Q: The target is a DUF72 domain-containing protein from a Chloroflexota bacterium.

Target sequence: MLPDDRLAVEFRNATWMSERNRAETLSFLGEHGLIYVSVDEPQGFPSSIPPVAAVTNDALAIVRFHGRNAENWKKPGLTAAERFDYSYKKKELEEWLPKIREMAERAKEIHLLMNNCYGDKAVNNAAELAKLLD

Starting nanobody: QVQLQESGGGLVQAGGSLRLSCAVSGIDFGNNNIYWYRQAPGKQRELVAIIPPRGIIIYADSAKGRFTISRDNTKNTVYLQMDNLKPEDTAVYYCNANSESRDYWGQGTQVTVSS

Backbone model:
């Protein structure tokens, strides 16, 4: 939760961001100053949010990287480390560069949250992403 | 000579806050990424946050919502504000910069969170 009046929303049901609903959902968040959390995560599940980058608050935009470990996404009994065990390839991070740069033109500050946290994978991916954005 | 000097660590009760500082000299501060890492005894060092030169901030998920990284270019200093601290945040916190393909590390500052 952000420390002041900036609230962020991360959806867990793909219907909110379906092609049919996306524009209305984002317009609603923008009208209320709520921050849409753009996500990178495994696709093909009812909970899977498409990797649409959007800015709904001009002060802050957020992107969260969950990794793309589809095998573990809904497997029961896993720790968070096991569920999000994934190392992004350079090409996968590069998919986000133009999206992040466009977001940076619309929002004053961008937070990138690395949730692929197993072992040294998040450290390597975060450093790689920072360098690519340089 | 490149120098990174951490400060602001200490002993704090769970639920408390600390503000760490990393004073940086000897590199082009305005054009370099500054990193915060932490290392608990017997554990591998882990990333906490990265602050690039411009408007984009990268956080490890463990820092989400509780830690805030910021920079003051007039003082060549990076800060890590740590709120709602938990015993599992106990570690030595290090700042780091990579400049001209070399890694530079501070000496670290100890953060201890009691239950």
């Amino acid at each position: 939760m952000l420390p002041d009046d900036r609230l962020a929303v991360e959806f867990r049901n793909a219907t909110w961001m379906s092609e049919r609903n996306r524009a209305e959902t984002l317009s609603f968040l923008g009208e209320h100053g709520l921050i849409y959390v753009s996500v990178d995560e495994p696709q093909g599940f009812p909970s899977s949010i498409p990797p649409v980058a959007a800015v709904t608050n001009d002060a802050l935009a957020i992107v969260r990287f969950h990794g793309r470990n589809a095998e573990n996404w809904k497997k029961p009994g896993l720790t968070a480390a096991e569920r999000f065990d994934y190392s992004y390839k350079k090409k996968e991070l590069e998919e986000w560069l133009p999206k992040i740069r466009e977001m940076a033109e619309r929002a004053k500050e961008i937070h990138l949250l690395m949730n692929n946290c197993y072992g040294d994978k998040a450290v390597n991916n975060a450093a790689e992403l920072a360098k690519l954005l340089d | 000579q490149v120098q990174l000097q951490e400060s602001g660590g200490g002993l704090v009760q769970a639920g408390g806050s600390l503000r760490l500082s990393c004073a940086v000299s000897g590199i082009d501060f305005g054009n370099n990424n500054i990193y915060w890492y932490r290392q608990a005894p017997g554990k591998q060092r882990e990333l906490v946050a990265i602050i690039p030169p411009r408007g984009i901030i990268i956080y490890a998920d463990s820092a989400k919502g509780r830690f805030t990284i910021s920079r003051d270019n007039t003082k060549n200093t990076v800060y890590l504000q740590m709120d709602n601290l938990k015993p599992e945040d106990t570690a030595v916190y290090y700042c780091n910069a990579n400049s001209e393909s070399r890694d530079y590390w501070g000496q670290g500052t100890q953060v201890t969170v009691s239950s």

A: All structures and binding effects here are computed predictions, not measurements.

Q: Numbering sequentially along each chain, what do G55→N and I57→A in the nanobody's CDR2 do?

A: The variant is predicted to bind better and becomes the parent sequence. N55 keeps glycine's backbone hydrogen bond to target I110, adds hydrogen bonds to the backbone of A104, A107 and K108, and rests against K108. A57 gives up isoleucine's packing on target E109 and H111 but retains the backbone pairing with I110 and L112. Elsewhere, binder D61 loses a salt bridge to target R64. The new hydrogen bonds plausibly outweigh the losses, though neither replacement is tested alone.

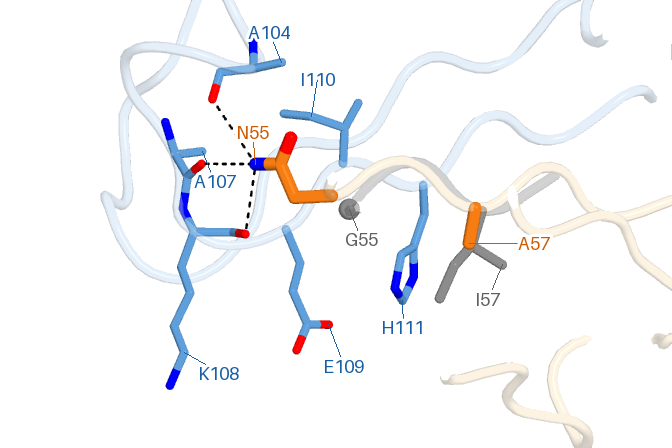
G55→N and I57→A near target A104 and A107–H111, with old side chains gray, new ones orange and target residues blue. Each close-up shows one of several predicted models, with close polar atoms joined by dashes; the description keeps to bonds found in a majority of the models.

Q: What about G30→S and N33→S in CDR1, with R54→T in CDR2?

A: This is a predicted gain, and all three carry forward. Binder N33 only grazes target A130, K131 and D134, as R54 does R101, A104 and E105. None of the new residues, nor the old glycine, makes a lasting contact, so direct interactions don't explain the result.

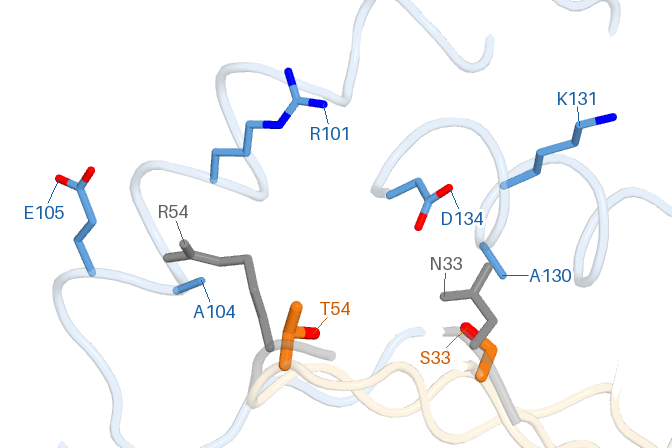
N33→S and R54→T with target R101, A104, E105, A130, K131 and D134.

Q: And N55→I with Y59→V?

A: Predicted binding is far worse, and no reliable complex emerges. Isoleucine cannot make N55's side-chain hydrogen bonds, and valine offers much less surface than Y59, which lies against target H111 and L113. Either could be responsible.

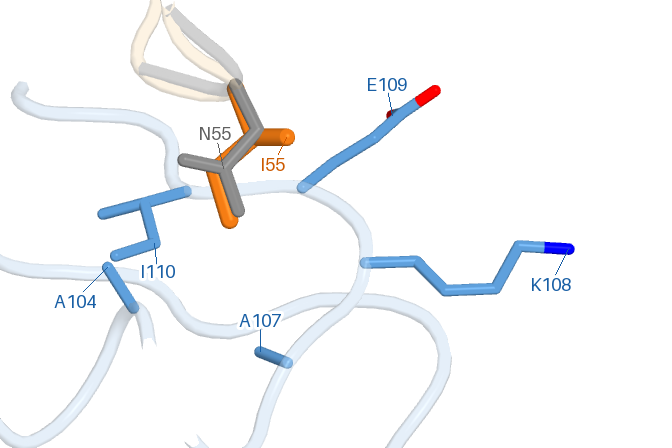
N55→I beside target A104 and A107–I110.

Q: How does N55→I fare with I56→T and I58→T?

A: The combination is computed to be highly unfavorable, with no dependable binding arrangement. In the parent sequence, I56 nestles among target A104, I110, L112 and L133, while I58 meets L112, A126 and A130. Smaller, polar threonines probably suit this nonpolar patch poorly, although position 55 also changes.

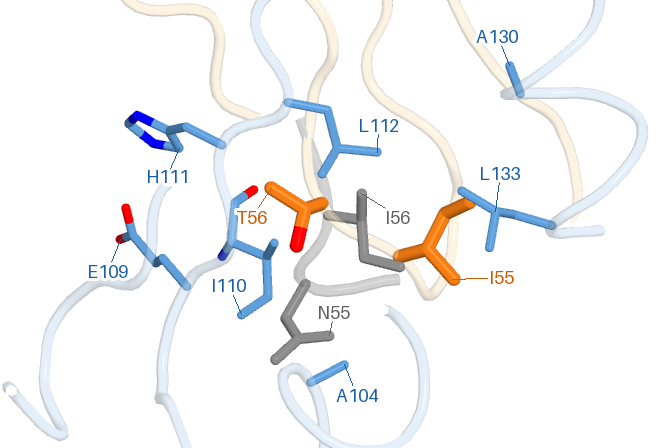
N55→I and I56→T, overlaid on the parent's pose, near target A104, I110, L112 and L133.

Q: What happens with I56→M and A57→S?

A: They are predicted to be neutral, so the parent sequence stays. M56 still touches target I110 and L133, trading A104 and L112 for I100. S57 preserves the backbone pairing. The patch around binder position 56 seems to accept another sizable hydrophobic side chain.

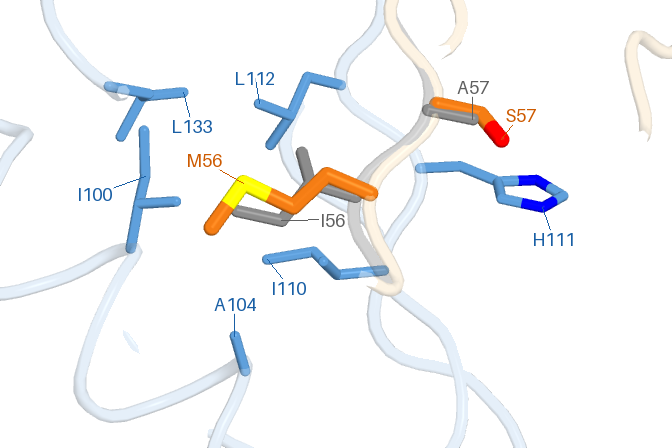
I56→M and A57→S with target I100, A104, I110–L112 and L133.

Q: And Y35→W in CDR1 with Y59→H?

A: These are predicted to diminish binding sharply. Yet W35 still contacts target A127, and H59 keeps tyrosine's packing on H111 and L113 and its backbone bonds to L112 and M114. Binder I50 loses touch with target A127, which hardly explains so large a drop.

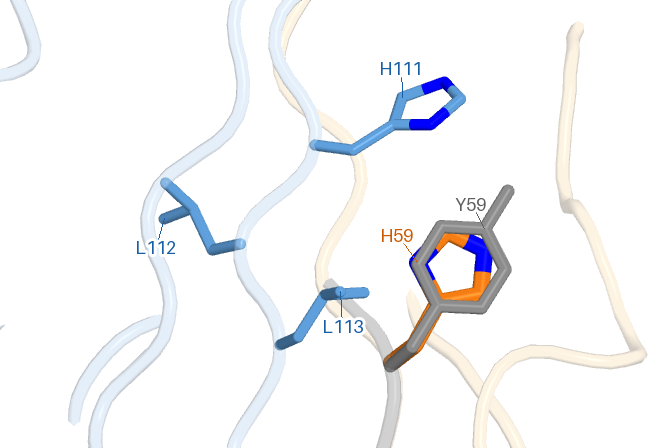
Y59→H against target H111, L112 and L113.

Q: What do D28→I, N55→P and A57→K do together?

A: The variant is predicted to bind worse. Binder position 28, in CDR1, has no steady contact either way. K57 reaches target E109 and H111, forming a salt bridge with E109, but P55 loses asparagine's hydrogen bonds to A104, A107 and K108. Binder I50 and I56 also part from target A127 and A104, respectively. The added charge pair apparently does not compensate.

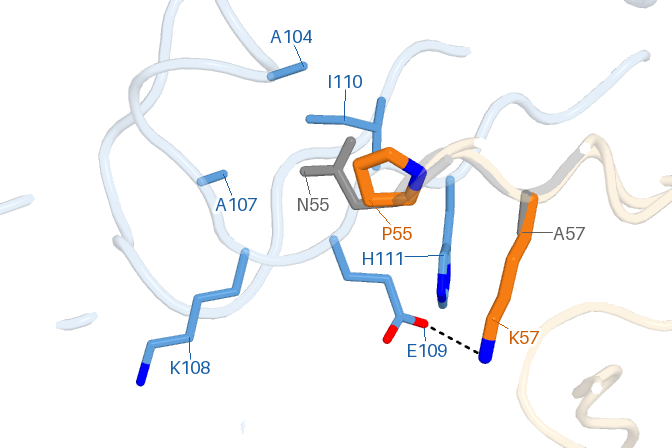
N55→P and A57→K near target A104 and A107–H111.

Q: How about I58→V with Y59→G?

A: The predicted loss is large, and the nanobody has no well-defined placement. Valine shortens a side chain that reaches target L112, A126 and A130. Glycine removes the ring lying on H111 and L113 and may loosen the paired backbone.

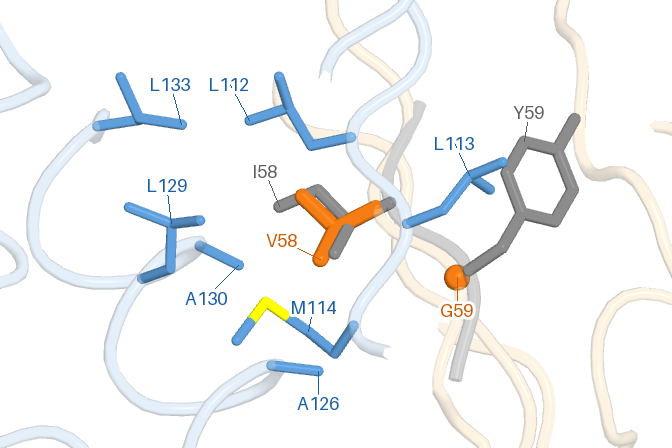
I58→V and Y59→G with target L112–M114, A126, L129, A130 and L133.

Q: And N55→K with A57→R?

A: This pair is predicted to be deleterious. K55 hydrogen-bonds to the backbone of target A104 and A107 but no longer K108. R57 lies against E109 and H111 without a salt bridge, and binder I50 and I56 again lose target A127 and A104. Long, charged side chains may fit less neatly here.

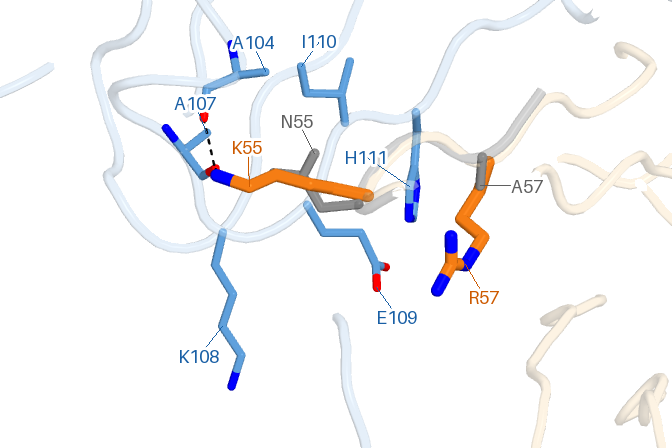
N55→K and A57→R beside target A104 and A107–H111.

Q: What comes of I50→L in CDR2, N55→V and A57→T?

A: The model predicts much worse binding. L50 touches only A126 on the target helix, where isoleucine also reaches A127 and A130. V55 keeps just the backbone bond to target I110, while T57 pairs as alanine does. Thinner helix packing and missing hydrogen bonds may both contribute.

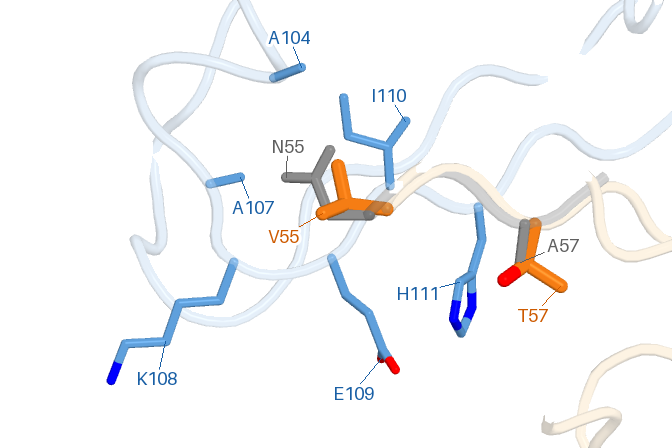
N55→V and A57→T near target A104 and A107–H111.

Q: What about N55→Q with I58→V?

A: They are computed to be strongly unfavorable, leaving no trustworthy model of the complex. Glutamine keeps the amide but extends it, while valine trims the side chain facing target L112, A126 and A130. Exact reach may matter at either position.

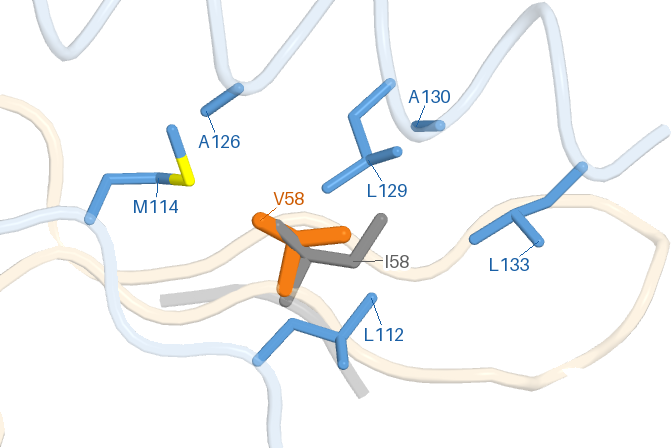
I58→V among target L112, M114, A126, L129, A130 and L133.

Q: And N55→Y with Y59→Q?

A: Predicted binding falls steeply, and the docking is uncertain. A bulky ring replaces the compact amide beside target A104, A107 and K108, while a flexible polar chain replaces the ring on H111 and L113. Their effects cannot be separated.

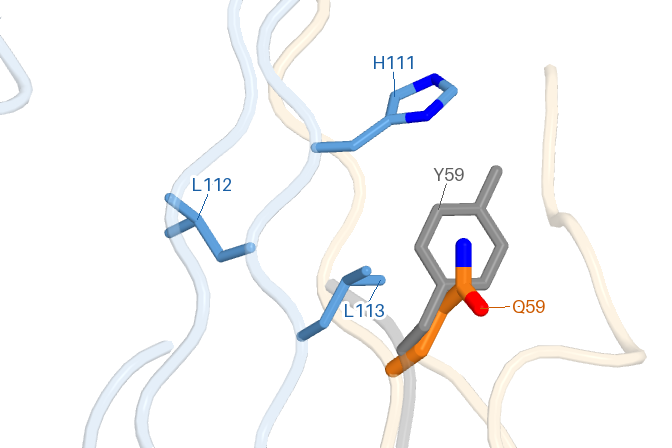
Y59→Q beside target H111, L112 and L113.

Q: How do P52→L in CDR2 and R102→G in CDR3 fare?

A: They are predicted to boost binding, giving a new parent sequence. Proline has no steady contact, whereas L52 settles against target A130 and L133. Binder I58 also picks up target M114 and L129. Position 102 makes no lasting contact before or after, so broader hydrophobic packing is the likelier explanation, though the two change together.

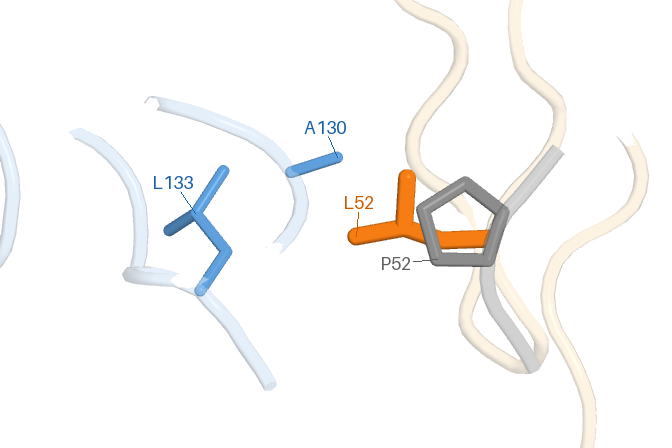
P52→L against target A130 and L133.

Q: What about N55→D with Y59→F?

A: The result is a large predicted loss. F59 keeps tyrosine's contacts, but D55 only brushes target K108 and I110. Unlike asparagine, charged aspartate cannot donate side-chain hydrogen bonds to backbone carbonyls, which may explain this. Binder Y35, I50 and I56 each lose some packing too, and a role for tyrosine's hydroxyl cannot be excluded.

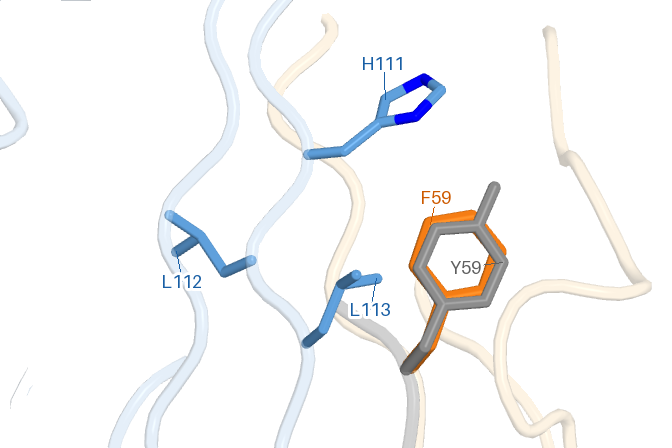
Y59→F against target H111, L112 and L113.

Q: And I56→T with Y59→L?

A: This variant is predicted to bind far worse, with no convincing bound structure. Threonine brings a hydroxyl to the nonpolar site around target I110, L112 and L133, and leucine lacks the flat ring that covers H111 and L113. Since N55 is intact, it evidently cannot hold the modeled interface alone.

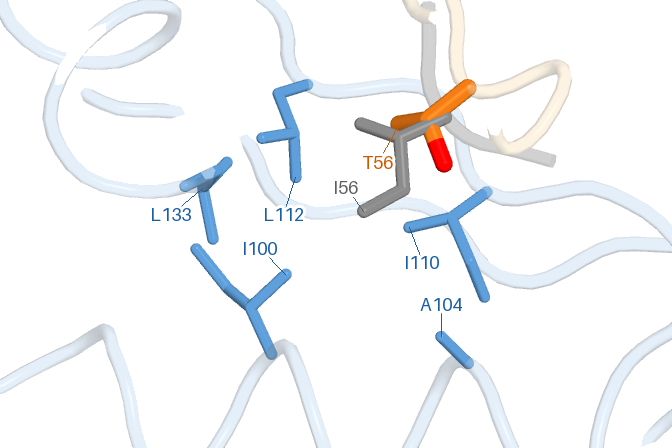
I56→T, overlaid on the parent's pose, among target I100, A104, I110, L112 and L133.

Q: What do N32→A in CDR1, N55→P and A57→L do?

A: Predicted binding is essentially unchanged, and the parent sequence is kept. Binder position 32 has no steady contact in either form. P55 loses asparagine's side-chain hydrogen bonds but still touches target K108 and bonds to I110, while L57 adds packing on E109 and H111. That packing may offset the loss, so asparagine appears replaceable in some settings.

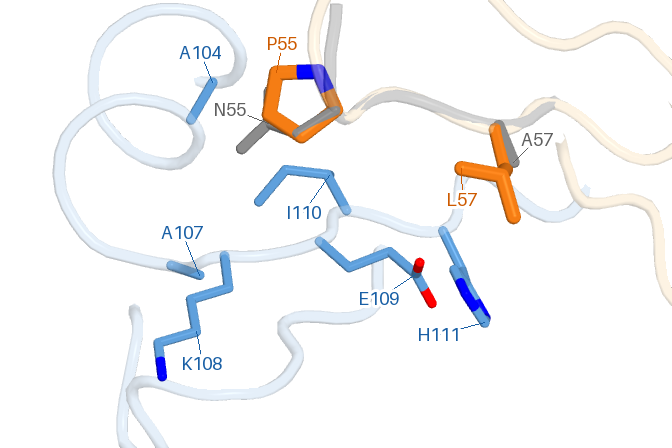
N55→P and A57→L near target A104 and A107–H111.

Q: Which design is best overall?

A: The one carrying G30→S, N33→S, P52→L, R54→T, G55→N, I57→A and R102→G. It is predicted to bind far better than the start, with a confidently modeled interface.

Final sequence: QVQLQESGGGLVQAGGSLRLSCAVSGIDFSNNSIYWYRQAPGKQRELVAIILPTNIAIYADSAKGRFTISRDNTKNTVYLQMDNLKPEDTAVYYCNANSESGDYWGQGTQVTVSS

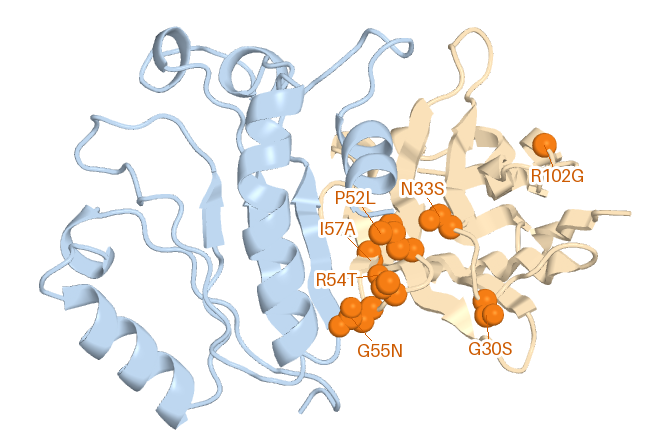
The final complex, with the target pale blue, the binder pale orange and side chains that differ from the start as orange spheres.

Q: What does this target want from a binder?

A: The predictions favor a CDR2 that pairs backbone to backbone with the target strand at I110, L112 and M114, through binder positions 55, 57 and 59, extended by framework D61. Hydrophobic I50, L52, I56 and I58 cover that strand and the neighboring helix from A126 to L133, with Y35 against target A127. Methionine appears tolerated at binder position 56.

Position 55 is best served by asparagine, which hydrogen-bonds to the target backbone at A104, A107 and K108, though proline is tolerated alongside L57. Position 57 accepts alanine, serine or leucine in the combinations tried. Position 59 favors tyrosine against target H111 and L113.

The predictions argue against smaller or polar side chains at 56 and 58, replacing Y59, charged, branched aliphatic or bulky residues at 55, and positive charge at 57. Each of these warnings rests on combined replacements, so individual blame remains an inference.